# Mutating a nanobody against a bacterial acylphosphatase

The surface covered by this nanobody, on an acylphosphatase from Alphaproteobacteria, consisted mainly of a helix face and the loops beside it. It offered exposed hydrophobic side chains and backbone groups open to hydrogen bonding, with charged residues nearby.

Target sequence: MSVRVIVRGHVQGVGFRAWTAATARSYQLSGWVRNRSDGTVEAIFHGDKDDVSAMLEACEDGPLAARVQAIDTETIDSGQIEPGFRQKPTLMTA

Starting nanobody: EVQLQASGGGFVQPGGSLRLSCAASGAISGPNGVGWFRQAPGKEREFVSAISNFGGVTHYYADSVKGRFTISRDNSKNTVYLQMNSLRAEDTATYYCAWQVIDPVRGRVTYWGQGTQVTVSS

Backbone model:
Amino acid sequence: MSVRVIVRGHVQGVGFRAWTAATARSYQLSGWVRNRSDGTVEAIFHGDKDDVSAMLEACEDGPLAARVQAIDTETIDSGQIEPGFRQKPTLMTA
Amino acid sequence: EVQLQASGGGFVQPGGSLRLSCAASGAISGPNGVGWFRQAPGKEREFVSAISNFGGVTHYYADSVKGRFTISRDNSKNTVYLQMNSLRAEDTATYYCAWQVIDPVRGRVTYWGQGTQVTVSS
């Protein structure tokens, strides 16, 4: 199962990307996480359906310093997703 | 079983200082996050400060406490501290410590301590 999420709120500058990578790896998920220049955090999670669901639930809280206000989730088709979980550079948005 | 004991609260005049402690009991190796929250009567619990360890140690502070409060941790004692300086009346609240643990066996778990009262009044 593969999902794309956009996490909104006070979610940058609070350790969200590092927390996401550690948590996704603990669920043996593949994918990546990055900041967007609009203040959101974007991630792809790929793996077992129940583990992806657990990861999405965890994102509602995030690390202690974060305040998550909304999560937009989209199921996507699996492309070739490399094993492991990575942090990617900030995406500059218009 | 993990139990958190927060202490160090009290009554202090504006401009004063207090040091809060939060000790964990039980068999815990290094949590992924430790921090402090506070709640005044009739208000939502708010974030104060945290130390995160997700591939590196980073310290976080709410804007309202930056420059006045310092969070620290003593790993050998499983204890987190909050040094509060230049206290103001708006810092009056019950302060709670939290420990966040994430692993494949325990999942995502946040342990909360009992609150300790901080009252700043002349």

Residues are numbered sequentially along each chain, without an antibody numbering scheme. All structures and binding changes described here were computed, and none was measured in the lab.

In the starting model, the binder's framework residues Phe37 and Phe47 lay against target Leu64, while CDR3 Gln100 hydrogen-bonded to the backbone of target Gly62. Binder Phe54 and Ile102 covered the helix around target Trp19. Binder Glu44 and Arg108 formed salt bridges with target Arg67 and Asp61, respectively. Each candidate was compared with the working design, meaning the best one up to that point.

## Gly35Phe

Gly35, in the binder's CDR1, only grazed target Leu64. Replacing it with phenylalanine caused a large predicted loss, and the mutation was dropped. The complex could no longer be modelled reliably. An aromatic ring would normally suit a leucine, but there was probably no room for one here.

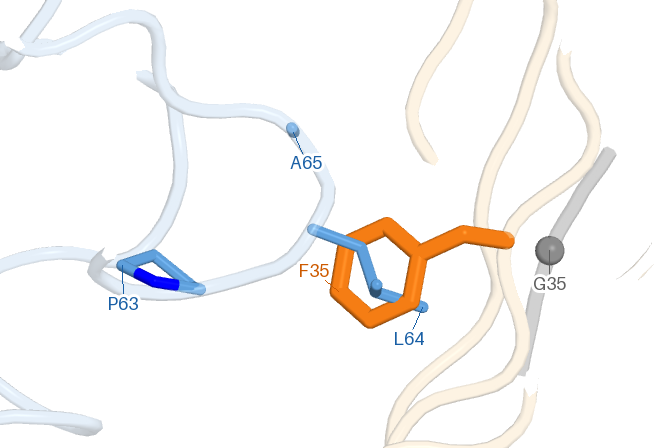
Gly35Phe laid onto the earlier pose near target Pro63, Leu64 and Ala65, with the old side chain gray, the new one orange and target residues blue. The close-ups each come from a single predicted structure, whose polar contacts are dashed; the text counts only contacts that most of the models share.

## Ala50Ser

Ala50, in CDR2, also sat at the fringe of target Leu64. With serine there, predicted binding was essentially unchanged, so the working design kept alanine. Ser50 made fuller contact with Leu64, but a small polar group presumably had little to offer a hydrocarbon side chain.

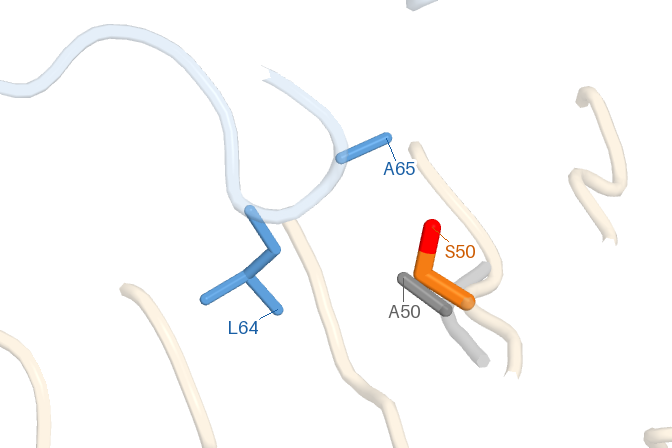
Ala50Ser beside target Leu64 and Ala65.

## Gly33Leu/Ala98Lys

Binder Gly33 in CDR1 and Ala98 in CDR3 each made marginal contact with target Leu64. The double mutant ranked far worse and was discarded. No dependable binding arrangement emerged. Leucine may have crowded the loop, or lysine may have brought an unpaired charge into hydrophobic surroundings, but the two effects could not be separated.

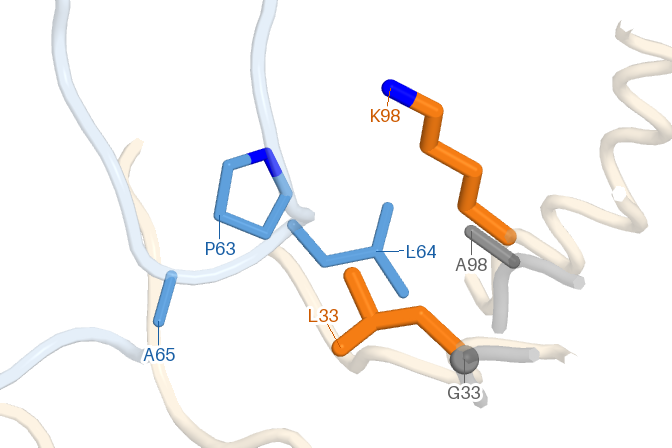
Gly33Leu/Ala98Lys laid onto the earlier pose near target Pro63, Leu64 and Ala65.

## Gly35Asp/Ile102Asp

This candidate put aspartate at binder Gly35, near target Leu64, and at CDR3 Ile102, which rested on target Trp19 and Thr23. Predicted binding was much weaker, and the starting design stayed in place. The nanobody's placement became uncertain. Carboxylates are costly to strip of water, and either one could have been a poor match for these largely nonpolar neighbours.

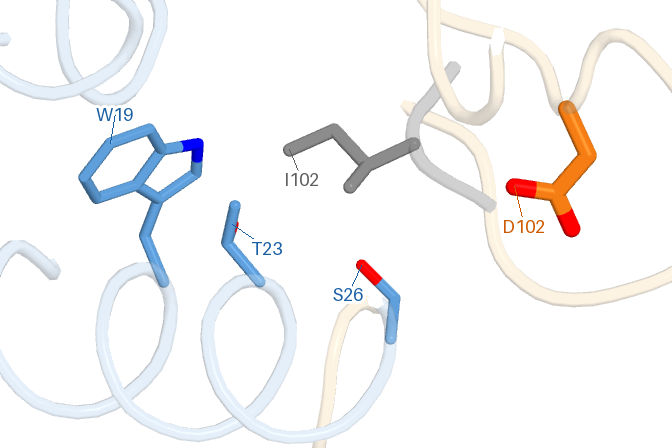
Ile102Asp laid onto the earlier pose near target Trp19, Thr23 and Ser26.

## Asp103Trp

Asp103, in the binder's CDR3, just brushed target Ser26. Tryptophan produced a predicted gain and became part of the working design.

Trp103 itself still only brushed Ser26. However, neighbouring Ile102 gained contact with target Ala22, while the salt bridge from binder Glu44 to target Arg67 disappeared. The benefit may have come indirectly, from a shift in how CDR3 sat on the helix.

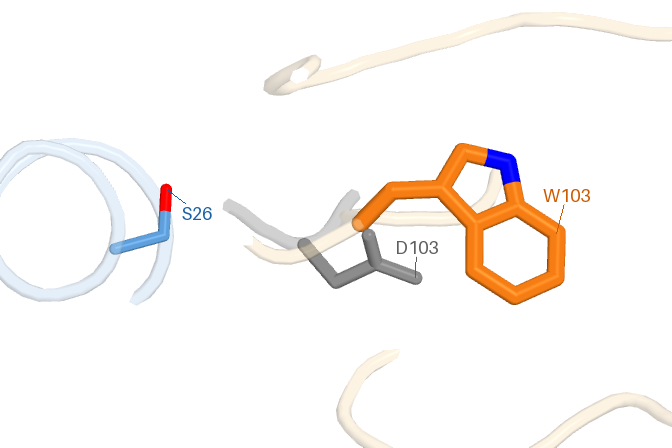
Asp103Trp beside target Ser26.

## Gly35Val

Binder Gly35, at the edge of target Leu64, was next changed to valine. The result was a large predicted loss, so glycine stayed. The model gave no trustworthy complex. Valine is much smaller than phenylalanine, which suggested that even modest bulk was too much at this position.

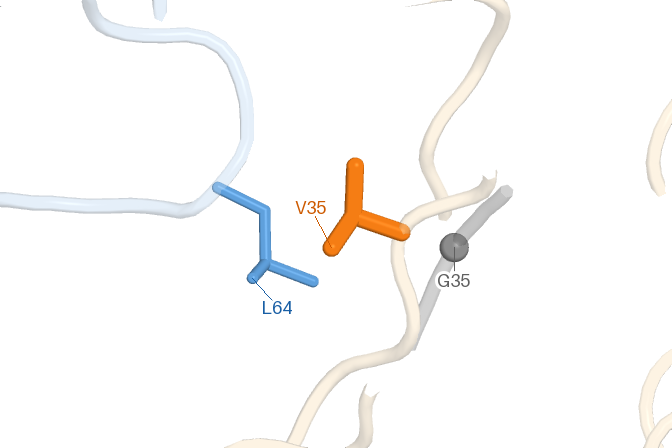
Gly35Val laid onto the earlier pose near target Leu64.

## Gly35Asp

Aspartate now replaced the same binder glycine near target Leu64, this time with Ile102 intact. It ranked far worse and was not kept. Again the binding geometry was unresolved, so this mutation was damaging without Ile102Asp. With aromatic, aliphatic and acidic replacements all faring alike, the likeliest explanation was a need for glycine's small size or backbone freedom.

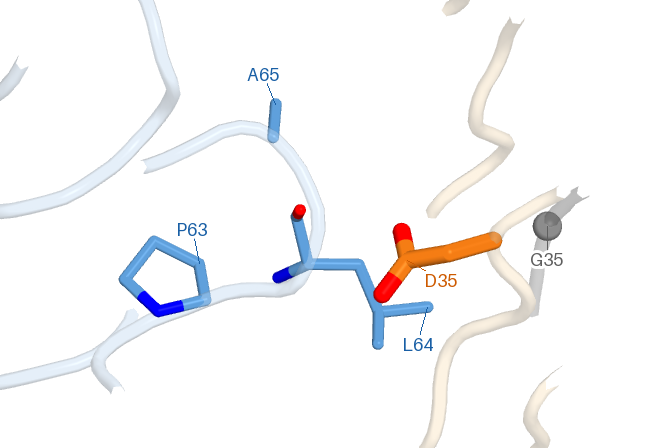
Gly35Asp laid onto the earlier pose near target Pro63, Leu64 and Ala65.

## Gln100Tyr

Binder Gln100 hydrogen-bonded to the backbone of target Gly62 and lay against Leu64. Tyrosine was expected to reduce affinity sharply, and the working design retained glutamine. No reliable interface was predicted. A rigid ring probably could not reproduce the way a slim, flexible amide side chain reached the target backbone.

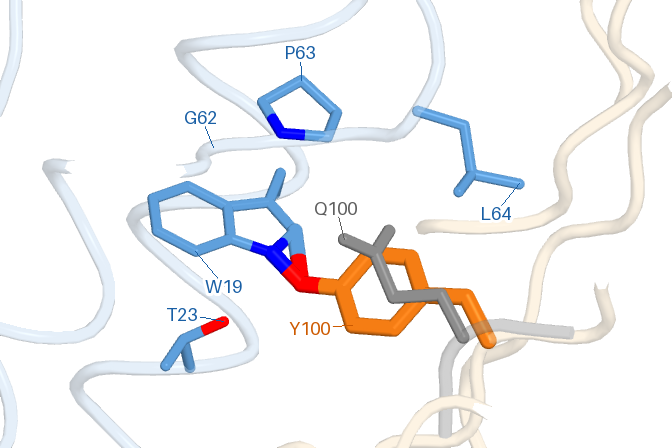
Gln100Tyr with target Trp19, Thr23, Gly62, Pro63 and Leu64.

## Gly33Asn

Binder Gly33, which skimmed target Leu64, was mutated on its own to asparagine. Predicted binding became far weaker, and the candidate was set aside. Its position on the target was uncertain. As with the earlier leucine, a side chain here may have crowded the interface or disturbed the shape of CDR1.

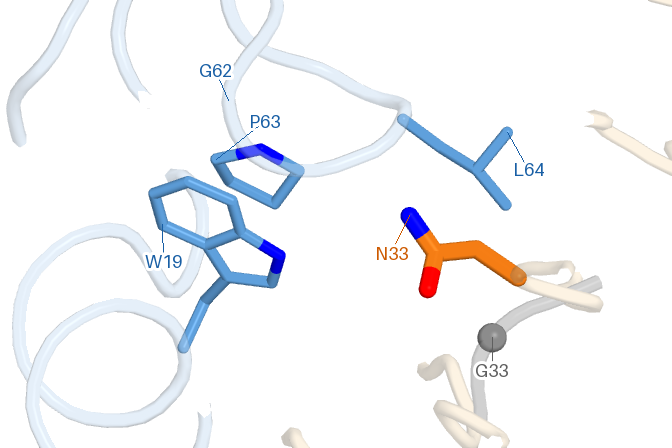
Gly33Asn with target Trp19, Gly62, Pro63 and Leu64.

## Phe54Arg

Phe54, in the binder's CDR2, covered target Ala18, Trp19 and Ala22. Arginine brought a large predicted loss and was rejected. The model could not settle on a complex. Two methyl groups and an indole make a natural seat for a phenyl ring, and a flexible, charged side chain probably filled it poorly.

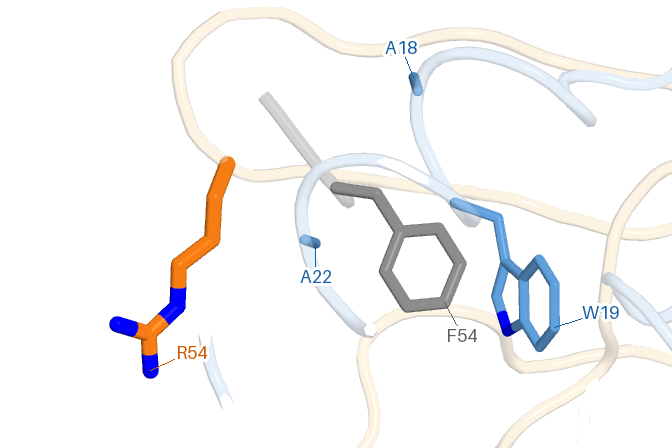
Phe54Arg laid onto the earlier pose near target Ala18, Trp19 and Ala22.

## Gly107Tyr

CDR3 Gly107 lightly touched target Ser26 and Tyr27. The tyrosine candidate ranked about level with the working design and was not adopted. Tyr107 only grazed target Tyr27, and although binder Arg106 gained a salt bridge with target Asp51, no predicted benefit followed. This position seemed peripheral enough to accept bulk without making use of it.

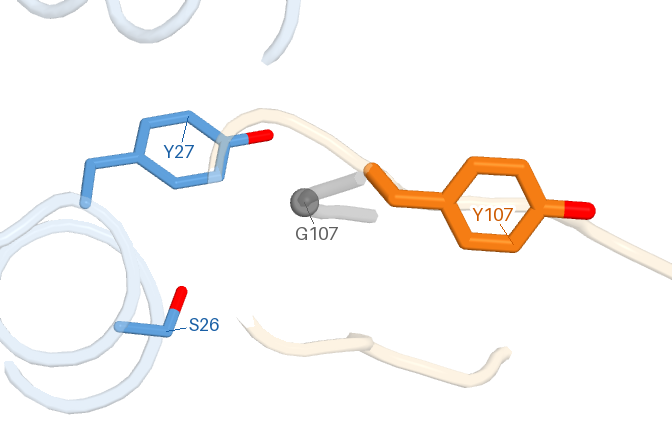
Gly107Tyr beside target Ser26 and Tyr27.

## Thr110Ile

Thr110, late in the binder's CDR3, had only slight contact with target Leu64. Isoleucine was expected to enhance affinity and joined Trp103 in the working design.

Ile110 nestled against target Asp61 and Leu64. Binder Ala98 also closed onto Leu64, and Gln100 gained a hydrogen bond to that residue's backbone. Isoleucine keeps threonine's branched shape while replacing the hydroxyl with a larger, nonpolar group, which probably tightened the pocket around the leucine.

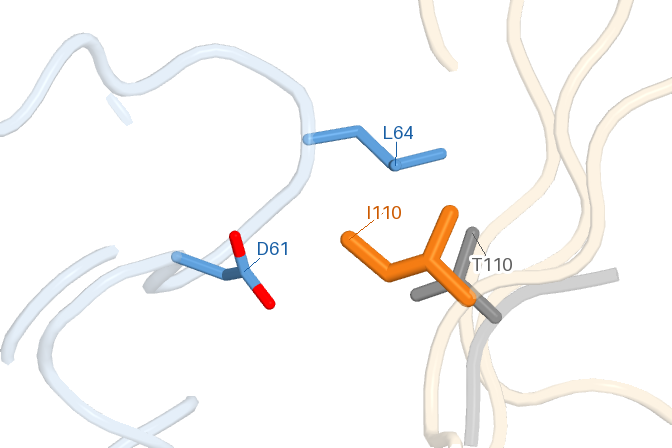
Thr110Ile beside target Asp61 and Leu64.

## Ile110Leu

The new binder Ile110, in contact with target Asp61 and Leu64, was changed to its isomer leucine. Predicted binding was weaker, so isoleucine remained. Leu110 hardly reached Leu64, and binder Ala98 lost its contact there too. Since the two side chains have similar size and hydrophobicity, the position of the branch likely mattered.

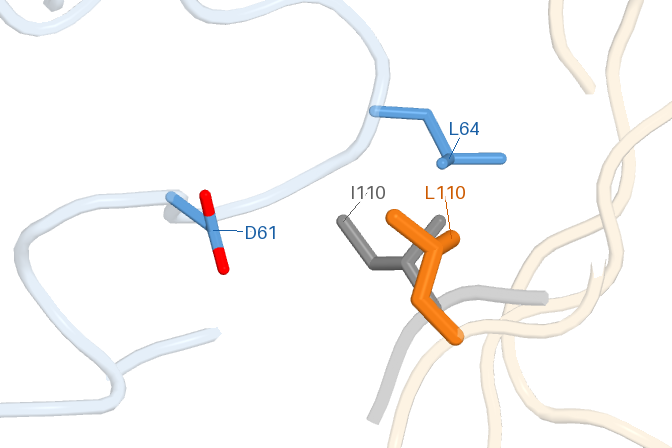
Ile110Leu beside target Asp61 and Leu64.

## Gly35Val with Ile110 present

Valine again replaced binder Gly35 at the margin of target Leu64, now in the design carrying Ile110. This candidate ranked far worse and was dropped. It gave no credible complex, so the tighter packing around Leu64 had apparently done nothing to relax the need for glycine.

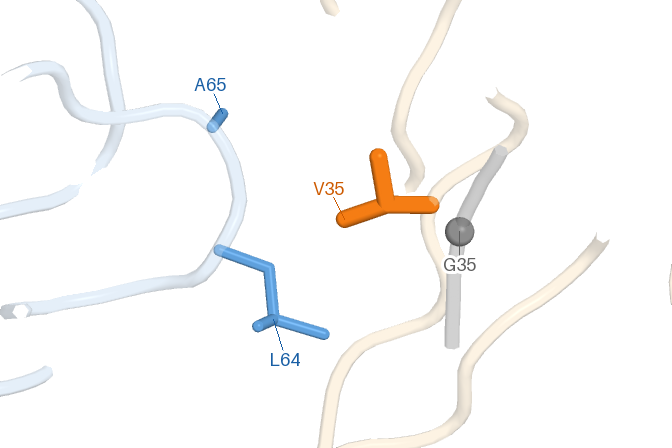
Gly35Val beside target Leu64 and Ala65.

## Ala50Phe/Ile110Met

By this stage binder Ala50 rested against target Leu64, while Ile110 met both Asp61 and Leu64. Mutating them together gave a large predicted loss, and neither change was kept.

Phe50 reached target Pro63, Leu64 and Ala65, and Met110 preserved the isoleucine's contacts. Elsewhere, binder Phe47 lost Leu64, Phe54 lost Ala22, and Tyr60 shifted from Ala65 toward Gly13 and Gly15. The added ring may have displaced established contacts, though methionine could have contributed as well.

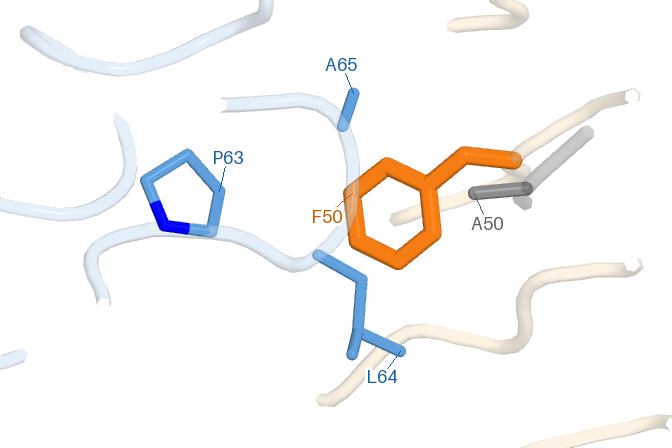
Ala50Phe beside target Pro63, Leu64 and Ala65.

## Ala50Tyr/Ile102His

This pair altered binder Ala50, against target Leu64, and Ile102, then against target Ala22 and Thr23. It was expected to reduce affinity greatly, and the working design stood. No convincing arrangement was found. Crowding at position 50 would fit the phenylalanine result, but a polar histidine on the helix face was another possible cause.

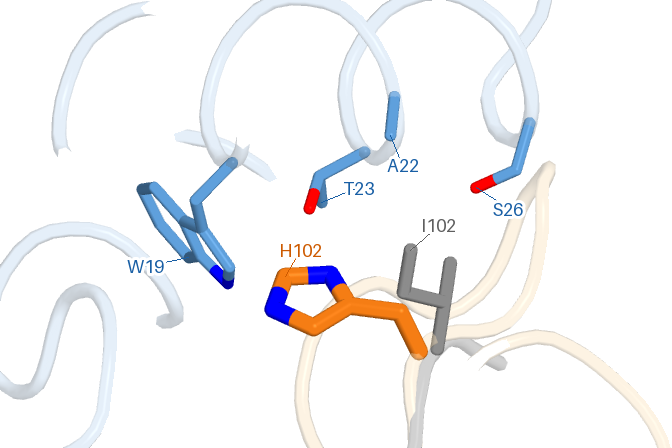
Ile102His laid onto the earlier pose near target Trp19, Ala22, Thr23 and Ser26.

## Gln100His

Binder Gln100 now hydrogen-bonded to the backbones of target Gly62 and Leu64 and lay against Pro63 and Leu64. With histidine, predicted binding was much weaker, so glutamine was retained.

His100 touched target Trp19 and Leu64 but made neither hydrogen bond. Binder Ala98 and Ile110 also lost their target contacts. Taken with the tyrosine result, this suggested that the glutamine anchored the surrounding pocket in a way these rings could not.

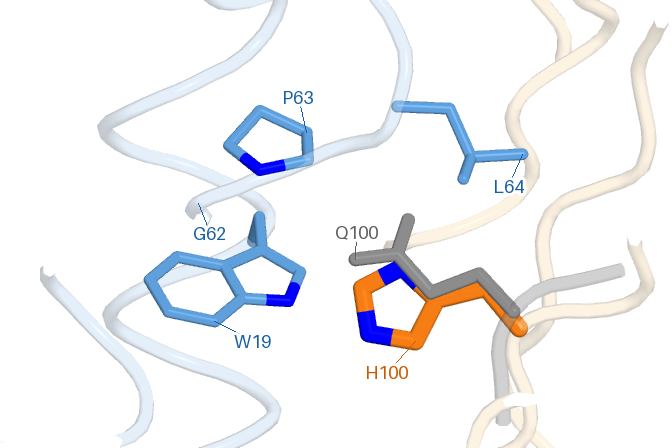
Gln100His with target Trp19, Gly62, Pro63 and Leu64.

## Gly55Glu/Arg108His

Neither CDR2 Gly55 nor CDR3 Arg108 had a consistent target contact in the working design, despite the arginine's salt bridge at the start. The double mutant ranked better, and both mutations were carried forward.

Glu55 lay against target Ala18 and hydrogen-bonded to Gln87. His108 settled against target Trp19, Thr23 and Ala58, with a hydrogen bond to Trp19 and a backbone hydrogen bond with Tyr27. A compact ring that can both pack and hydrogen-bond plausibly suited this partly polar site. Both positions gained partners, so neither could be given sole credit.

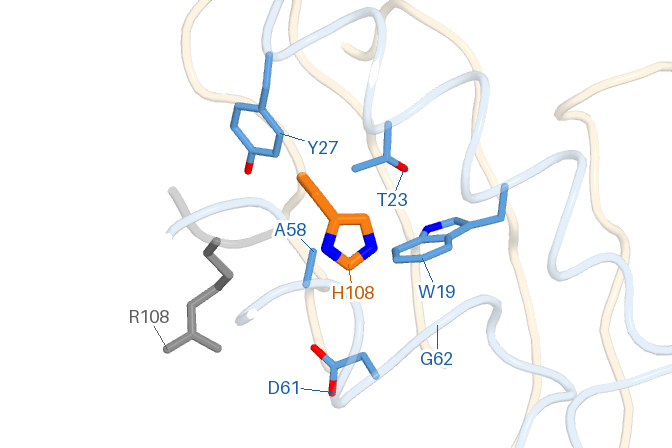
Arg108His, with the old binder laid onto the new pose, near target Trp19, Thr23, Tyr27, Ala58, Asp61 and Gly62.

## Glu55Tyr/Ile102Val

Binder Glu55 engaged target Ala18 and Gln87, and Ile102 rested on target Ala22 and Thr23. Changing both led to a predicted loss, and the candidate was discarded.

Tyr55 kept the Ala18 contact but lacked the hydrogen bond to Gln87. The shorter Val102 only skimmed the helix, although binder His108 gained contact with target Asp61. The missing bond, the looser packing or both could account for the result.

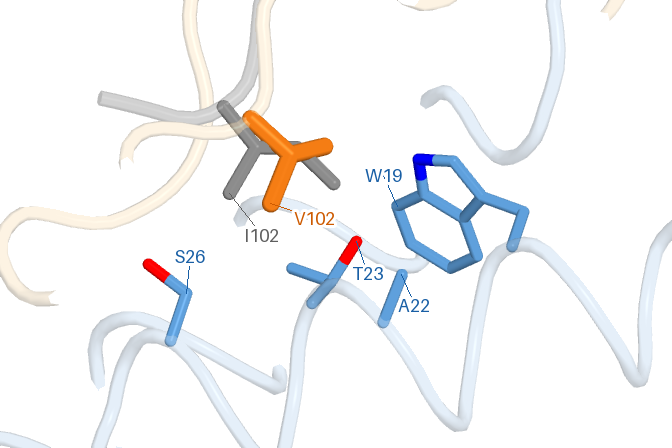
Ile102Val beside target Trp19, Ala22, Thr23 and Ser26.

## The final design

The best design carried Gly55Glu/Asp103Trp/Arg108His/Thr110Ile. It ranked far better than the start, and its interface was predicted with confidence. That model also included the salt bridge between binder Glu44 and target Arg67.

Final nanobody: EVQLQASGGGFVQPGGSLRLSCAASGAISGPNGVGWFRQAPGKEREFVSAISNFEGVTHYYADSVKGRFTISRDNSKNTVYLQMNSLRAEDTATYYCAWQVIWPVRGHVIYWGQGTQVTVSS

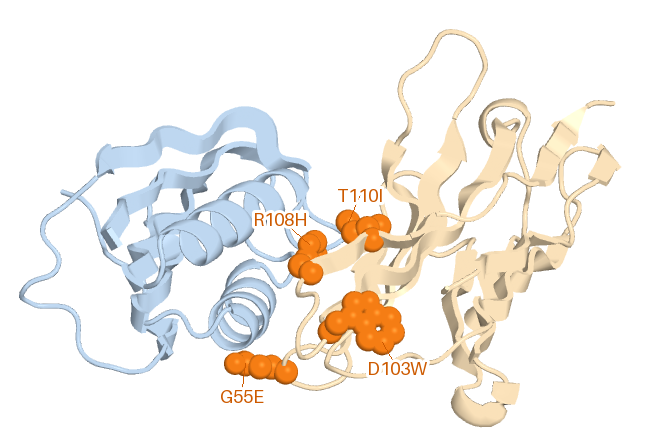
The final complex, with the target pale blue, the binder pale orange and side chains that differ from the start as orange spheres.

## What this target wants from a binder

The predictions favored a close, mostly nonpolar pocket around target Leu64, formed by binder Phe37, Phe47, Ala50, Ala98 and Ile110. Isoleucine was preferred to threonine or leucine at 110. Glutamine at 100 tied the pocket to the backbone of target Gly62 and Leu64, while binder Tyr60 hydrogen-bonded to the backbone of target Gly15.

Along the helix from target Ala18 to Thr23, the models favored hydrophobic cover from binder Phe54 and Ile102, although Ile102 was only ever mutated alongside another residue. Glu55 and His108 were favored as a pair, adding hydrogen bonds to target Gln87 and Trp19. Trp103 helped despite little direct contact.

The predictions argued against replacing binder Gly33 or Gly35, putting a ring at 100, or swapping Phe54 for arginine. Aromatics at 50 and lysine at 98 also looked risky, though they appeared only in double mutants. Near Leu64, the models favored a precise fit over added bulk.